A glutamate on a helix near the target's N-terminus is the most distinctive residue of this site, because several side chains from a single loop of the starting binder converge on it. The target is a cyclic nucleotide-binding domain-containing protein from Nocardioidaceae, and the binder is a nanobody of 115 residues. Every structure and outcome described here is computed, and none rests on a binding measurement.

Target sequence: MRRDRFAPDPETIARLKELSGLNDNDVQKVAELGRLVHLPDSWSLILETTPADAAYYILEGEVSVRRGGEEVATLGPGTFIGEAAIMNHSIRSAAVVTKTEVTALNFTPESGRELVAAVPSIGEAIAEADAERTADNAGE

Starting nanobody: QVQLQESGGGLVQAGGSLRLSCAASGSDIGIALITWYRQAPGKQREWVATMLNTGRPRYASSVEGRFTLSRDNAKNTVYLQMNSLKPEDTAVYYCNLQQLIPQYWGQGTQVTVSS

Here is the predicted structure of the unmutated complex.
């Protein structure tokens, strides 16, 4: 018998609606599949050249994208980070470190695949973000 | 057809102010996520500020307290008021509009802050 899901936090639901524009049913699915995390500033979410095992959707805060120890970009709320875990890329191309306190939804490869299956519009958004990041890396 | 047109860039001395505009057509900004990014030579895009679809603003730490977002739904336009400008604010500023899936980019407006 499967364990019942916990009800998503109302603030997570509200923030997802503000950022994604998803309808209520899809917002509920995203919130149920993601794990809410609160991260301090200067926290390493993703290490460069490590296996892809987690993705994050930023609900609040700012992150630094770093390559070779240098900040090369910053990203804010409404952004997927580490989508390689969902797109089956094997190695991270950059590190990601929090610049502020960050609130995010965390996804495993499994919950990420389940998310894309349940909310195809998120899958399209993740694929678009991945293509843009791949193009930027190729420009090195 | 969604189109974005940025304007208001230019050359300004450090400590000065500029107001950028992002005028949208083909989409109602009141139901979209509007984000300003900037890109300096040799760097990837940096997040600057986001106007949530509720009209609430969020800012990058580097600009908070100096930059202010506002919007005019009647003109379908988002504004970025930039005060106390510093040379490190020099960049091409891009407006991004995101509906559920599609993203749309303006062509960018140059901001140059001289010392």
């Amino acid at each position: 018998m499967r364990r019942d899901r916990f009800a998503p936090d109302p603030e997570t639901i509200a923030r997802l609606k503000e950022l994604s524009g998803l309808n209520d049913n899809d917002v509920q699915k995203v919130a149920e599949l993601g794990r809410l995390v609160h991260l301090p500033d200067s926290w390493s979410l993703i290490l460069e050249t490590t296996p892809a095992d987690a993705a994050y959707y930023i609900l609040e805060g700012e992150v630094s994208v770093r390559r070779g120890g240098e900040e090369v970009a910053t990203l804010g709320p409404g952004t997927f980070i580490g989508e390689a875990a969902i797109m089956n890329h094997s190695i991270r191309s950059a590190a990601v470190v929090t610049k502020t306190e960050v609130t995010a939804l965390n996804f495993t490869p499994e919950s990420g695949r389940e998310l894309v299956a349940a909310v195809p519009s998120i899958g399209e958004a993740i694929a678009e973000a991945d293509a843009e990041r791949t193009a930027d890396n190729a420009g090195e | 057809q969604v189109q974005l047109q940025e304007s208001g860039g230019g050359l300004v001395q450090a400590g000065g102010s500029l107001r950028l505009s992002c005028a949208a057509s083909g989409s109602d900004i009141g139901i979209a996520l509007i984000t300003w990014y900037r890109q300096a030579p040799g760097k990837q895009r940096e997040w600057v500020a986001t106007m949530l679809n509720t009209g609430r603003p969020r800012y990058a730490s580097s600009v908070e307290g100096r930059f202010t977002l506002s919007r005019d739904n009647a003109k379908n336009t988002v504004y970025l008021q930039m005060n106390s400008l510093k040379p490190e604010d020099t960049a091409v500023y891009y407006c991004n509009l995101q509906q559920l899936i599609p993203q749309y980019w303006g062509q960018g407006t140059q901001v140059t802050v001289s010392s």

Residues are numbered sequentially along each chain, without an antibody numbering scheme. The glutamate is target Glu18, which faces the nanobody's CDR2. CDR1 touches the neighbouring Leu19, CDR3 reaches Leu22 and the helix bearing Ser121, and the framework lies along the strand around Thr74. Each mutant is made from, and compared with, the best design so far, called the template.

The first replacement is N53G in CDR2, where Asn53 rests against target Glu18 and hydrogen-bonds to the backbone of Lys17 and Glu18. The mutant ranks lower and has no reliably predicted pose. Glycine removes the amide and adds flexibility, either of which could loosen the loop's hold on the helix.

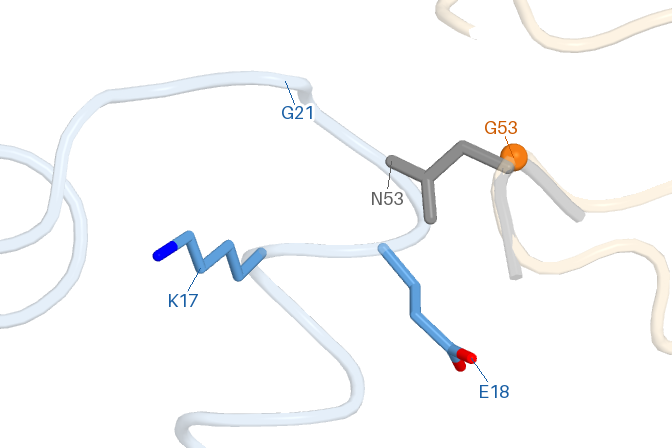
N53G beside target Lys17, Glu18 and Gly21, with the old side chain in gray, the new residue in orange and the target's residues in blue. Dashes in these pictures mark polar contacts in a single prediction; the text goes by what most predictions agree on, which may be fewer bonds.

R58K alters a CDR2 arginine that forms a salt bridge with target Glu60 while lying near the like-charged Arg15. Lysine ranks lower, and the complex cannot be modelled with confidence. Positive charge alone seems insufficient, so the reach or broad hydrogen-bonding group of arginine may matter.

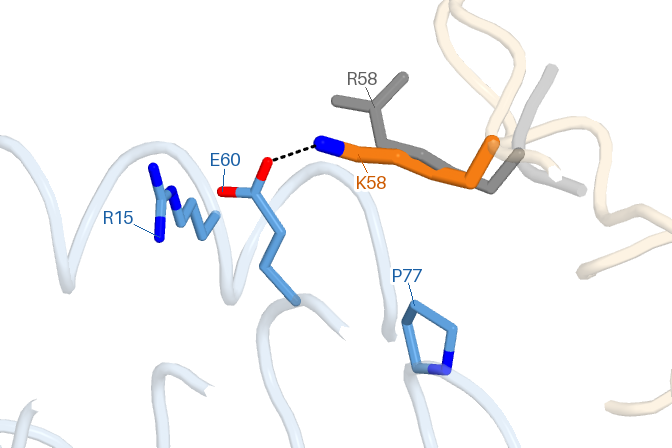
R58K with target Arg15, Glu60 and Pro77.

Leu52, also in CDR2, nestles against target Glu18 and Leu19. With L52Q the design ranks lower, and its placement becomes uncertain. A polar amide is probably a poor substitute for a compact hydrocarbon next to Leu19.

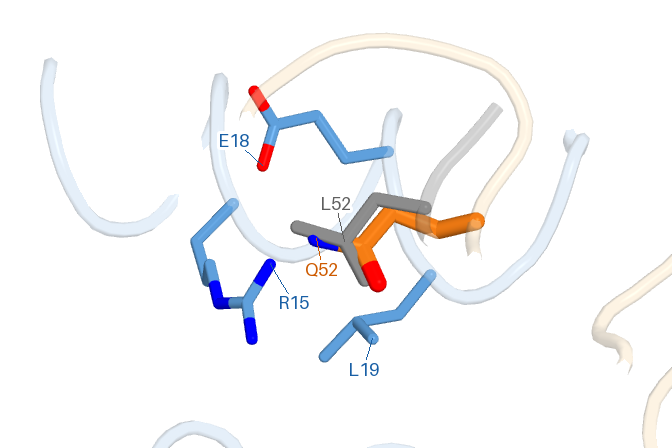
L52Q with target Arg15, Glu18 and Leu19.

In CDR1, L33M replaces another leucine that touches target Leu19. This mutant ranks lower, without a dependable binding mode. Methionine is hydrophobic but longer and more flexible, which suggests that the contact depends on leucine's shape.

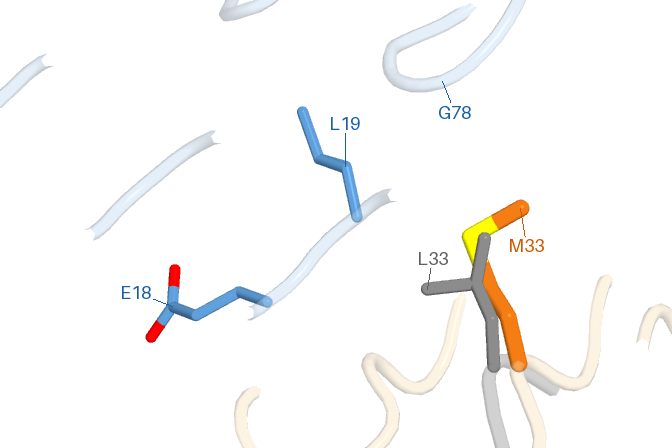
L33M with target Glu18, Leu19 and Gly78.

L100Y puts an aromatic ring in CDR3, where Leu100 lies against target Leu22. It ranks lower than the template, and no pose is well supported. Tyrosine may be too bulky or too polar for this spot.

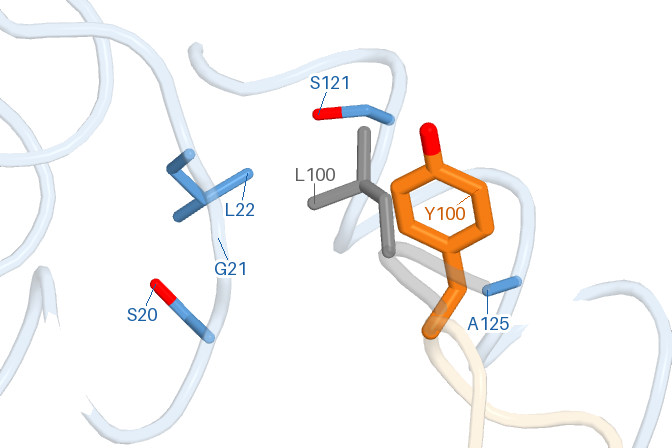
L100Y with target Ser20, Gly21, Leu22, Ser121 and Ala125.

P102R changes a CDR3 proline that has no consistent contact with the target. The mutant ranks higher and becomes the template. Arg102 only grazes target Glu124 and Glu128, so the gain may come from general attraction to this acidic surface, or from freeing the backbone of proline's constraint.

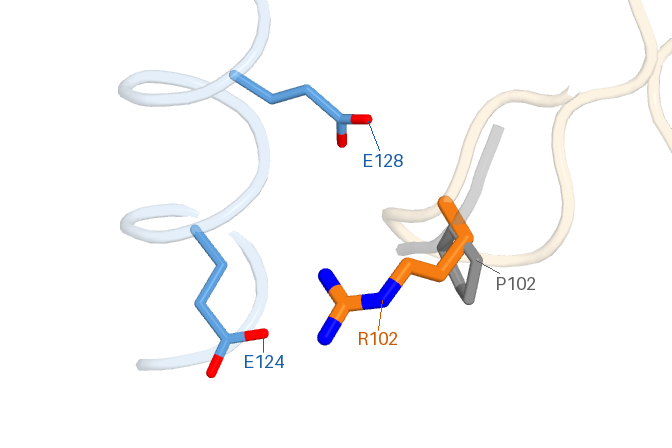
P102R with target Glu124 and Glu128.

R58F exchanges the arginine paired with target Glu60 for an uncharged ring. The result ranks far lower, with no trustworthy model of the complex. Phenylalanine removes any repulsion from Arg15 but cannot form the salt bridge. Since lysine keeps the charge and loses less ground, both charge and geometry appear to count.

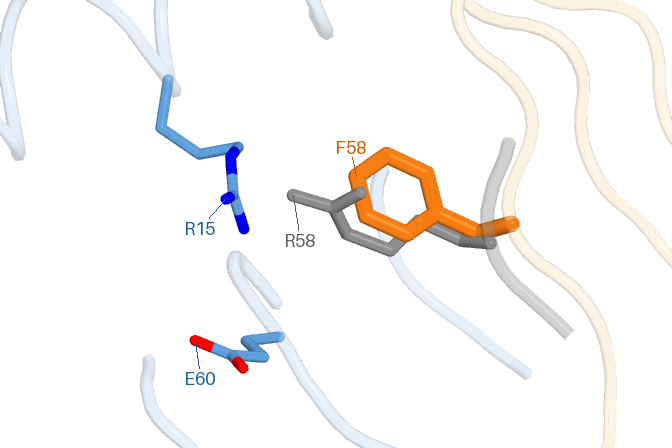
R58F with target Arg15 and Glu60.

R102N replaces the arginine that skims target Glu124 and Glu128. Asparagine ranks lower and leaves the pose unresolved. It too lacks proline's ring, so backbone freedom alone is an unlikely explanation for the earlier gain, and the long, positive side chain probably contributes.

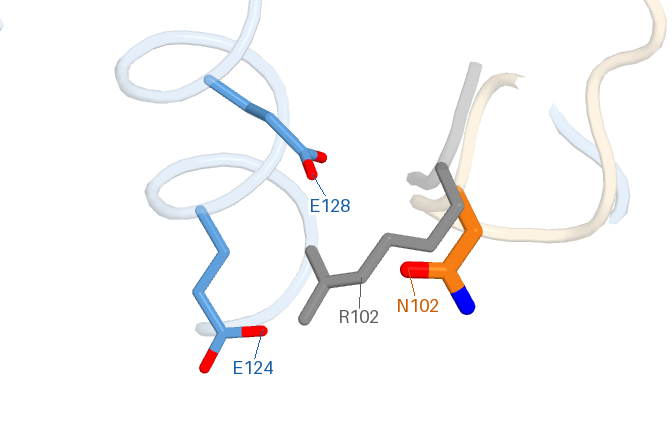
R102N with target Glu124 and Glu128.

N53Y enlarges the residue that hydrogen-bonds to the backbone of target Lys17 and Glu18. The mutant ranks lower. Tyr53 spreads over Glu18, Leu19, Ser20 and Gly21, bonding to the backbone of Glu18 and Ser20. Elsewhere, nanobody Tyr37 and Gln44 gain contacts with target Leu75 and Glu71, respectively, but Thr54 loses its hydrogen bond to Glu18, Arg58 its close packing with Glu60, and Glu46 its contact with Thr74. The ring seems to shift the whole binder. Taken with glycine, this suggests that a small amide fits the end of the helix best.

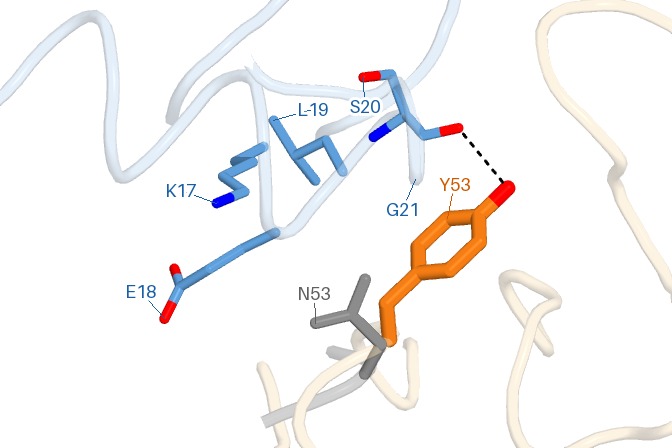
N53Y with target Lys17, Glu18, Leu19, Ser20 and Gly21.

T54S removes a methyl group from the CDR2 threonine that touches and hydrogen-bonds to target Glu18. Serine ranks higher, and the replacement is carried forward. Its hydroxyl makes the same interactions, so the contacts do not explain the improvement.

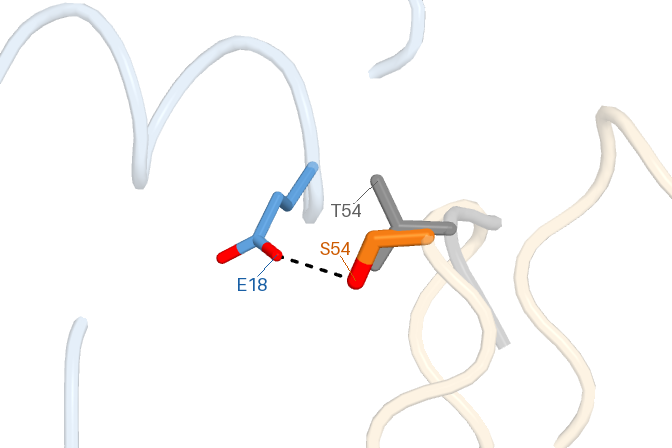
T54S with target Glu18.

L52F substitutes a ring for the leucine against target Glu18 and Leu19. This design ranks far lower and cannot be placed on the target with any assurance. Phenylalanine preserves the hydrophobic character that glutamine lacks, so crowding is the likelier problem.

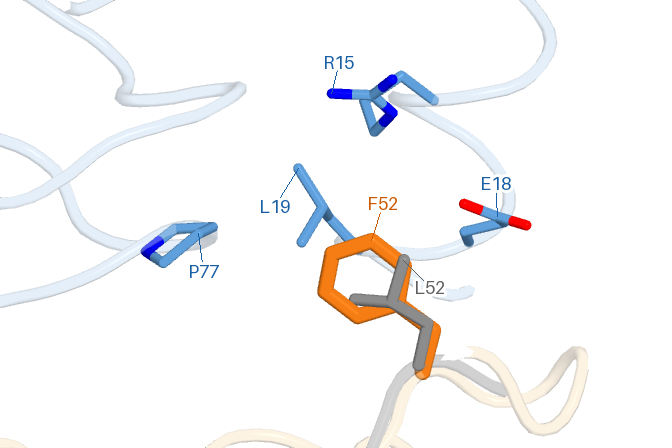
L52F with target Arg15, Glu18, Leu19 and Pro77.

I31T changes a CDR1 isoleucine that makes no lasting contact with the target. Ranking higher, the mutant takes over as the template. Thr31 makes no lasting contact either, so any benefit is presumably indirect, perhaps through loop conformation or a more polar surface.

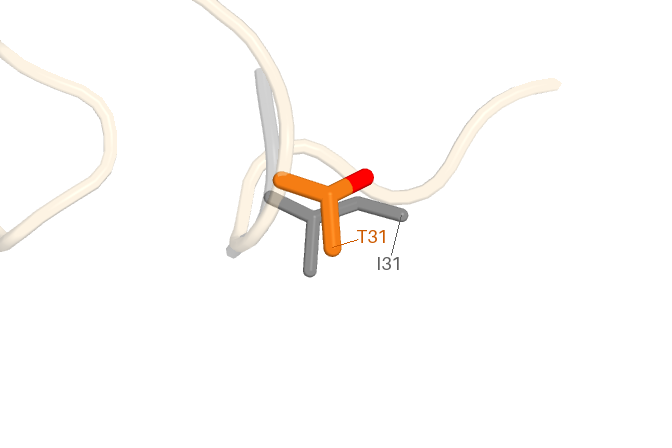
I31T, with no target residue close enough to be drawn.

I101F concerns the CDR3 isoleucine that, in the current template, touches only target Ala125. The mutant ranks higher and is kept. Phe101 settles among Ser20, Leu22, Tyr57, Phe80 and Ile122, and the neighbouring nanobody Leu100 gains contact with target Gly21. The ring appears to enter a largely hydrophobic pocket that isoleucine leaves unfilled.

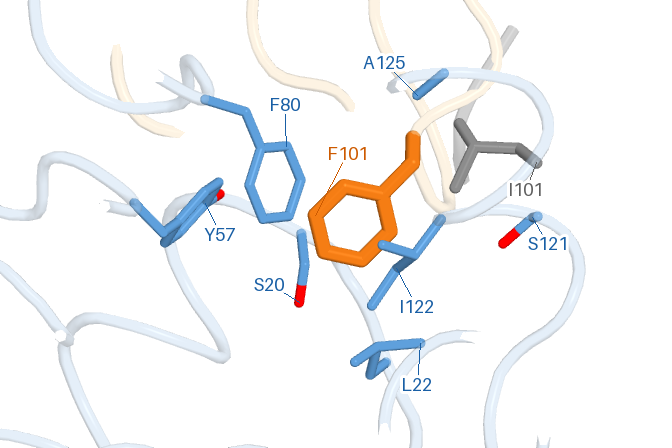
I101F with target Ser20, Leu22, Tyr57, Phe80, Ser121, Ile122 and Ala125.

F101L puts an aliphatic side chain in place of the ring in that pocket. It ranks about the same, and the template retains phenylalanine. Leu101 still reaches target Ser20, Tyr57 and Ile122, though not Leu22 or Phe80. A hydrogen bond from nanobody Ser61 to target Glu62 is also lost, as is the salt bridge that Arg102 makes with Glu124 in the template. Hydrophobic reach into the pocket seems to matter more than aromaticity, and leucine, branching farther from the backbone than isoleucine, may supply enough.

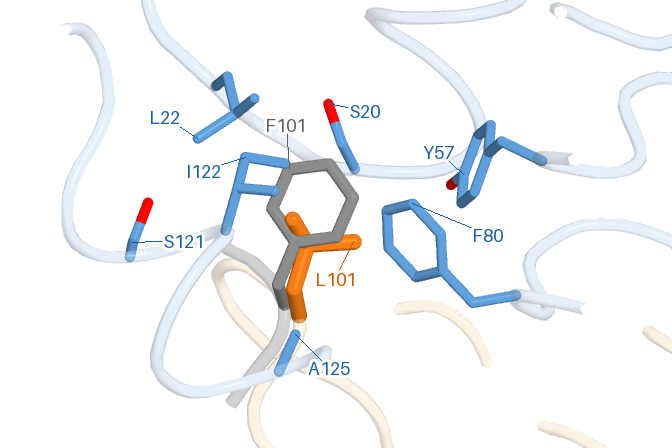
F101L with target Ser20, Leu22, Tyr57, Phe80, Ser121, Ile122 and Ala125.

S54T restores the methyl group where Ser54 touches and hydrogen-bonds to target Glu18. The ranking is essentially unchanged, so serine stays. Threonine keeps both interactions. The earlier advantage of serine does not recur in this background, which suggests that either hydroxyl residue can serve.

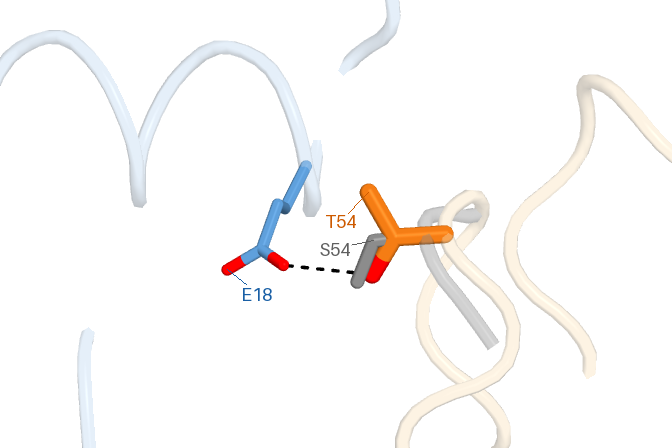
S54T with target Glu18.

L52V shortens the side chain lying against target Glu18 and Leu19. Valine ranks lower. It touches Glu18 but no longer Leu19, while nanobody Asn53 loses backbone-directed hydrogen bonds to Lys17 and Glu18, and Ser54 its bond to Glu18. Leu52 therefore seems to seat the loop for its polar neighbours, a role for which valine is too short, phenylalanine too large and glutamine too polar.

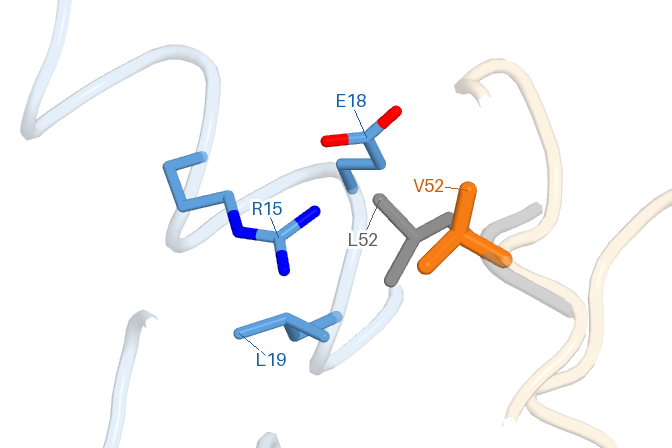
L52V with target Arg15, Glu18 and Leu19.

L33N introduces an amide where CDR1 meets target Leu19. The mutant ranks lower than the template. Asn33 still touches Leu19 and adds a hydrogen bond to its backbone, but nanobody Asn53 loses its main-chain bond with Glu18. The new bond apparently does not repay the loss of a nonpolar contact, and the methionine result implies that shape matters as well.

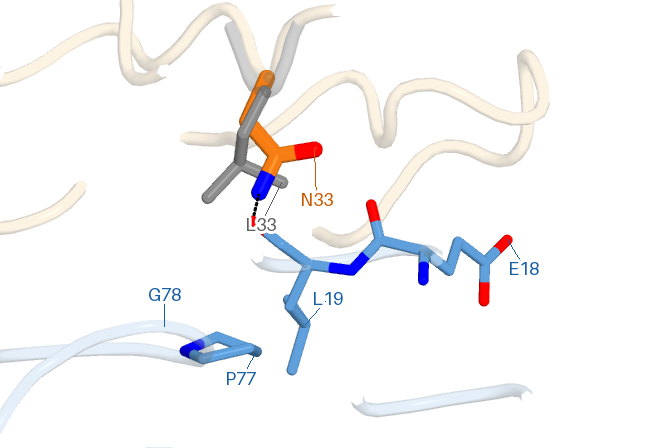
L33N with target Glu18, Leu19, Pro77 and Gly78.

The best design overall is I31T+T54S+I101F+P102R. It ranks far higher than the starting nanobody, and its interface is predicted with confidence.

Final nanobody: QVQLQESGGGLVQAGGSLRLSCAASGSDIGTALITWYRQAPGKQREWVATMLNSGRPRYASSVEGRFTLSRDNAKNTVYLQMNSLKPEDTAVYYCNLQQLFRQYWGQGTQVTVSS

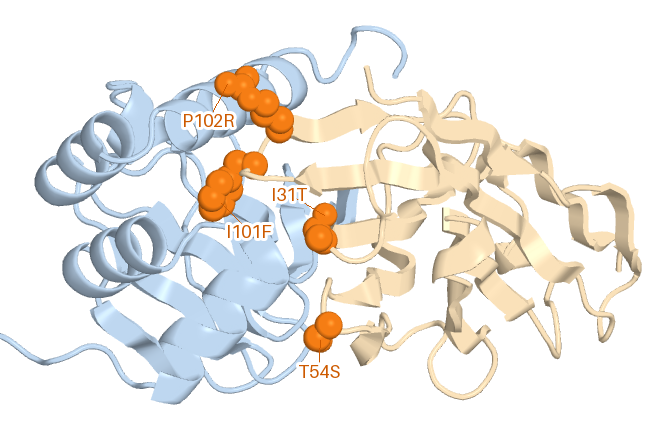
The final complex, with the target in pale blue, the nanobody in pale orange and the side chains that differ from the start as orange spheres.

Against this target, the predictions favor a binder that closely fits Glu18 and Leu19. On the nanobody, that means leucines at 33 and 52, asparagine at 53 to bond with the target backbone, and a small hydroxyl residue at 54. Arginine at 58 is preferred opposite target Glu60. In CDR3 they favor leucine at 100, phenylalanine or leucine at 101 for the pocket lined by Tyr57, Phe80 and Ile122, and arginine at 102 facing Glu124. Threonine is preferred to isoleucine at 31, away from the interface.

Other modelled contacts are not tested by any replacement. Nanobody Arg56 and Arg45 form salt bridges with target Glu18 and Glu132, Gln44 and Arg45 bond to the strand backbone at Val72 and Thr74, and Trp47 covers Glu62, Leu75, Gly76 and Pro77.

The predictions disfavor aromatic rings at nanobody positions 52, 53, 58 and 100, polar amides in place of Leu33, Leu52 or Arg102, and trimming the side chains at 52 or 53. Even conservative exchanges, such as methionine at 33 or lysine at 58, rank lower. Of the positions given an aromatic ring, only 101 appears to welcome it.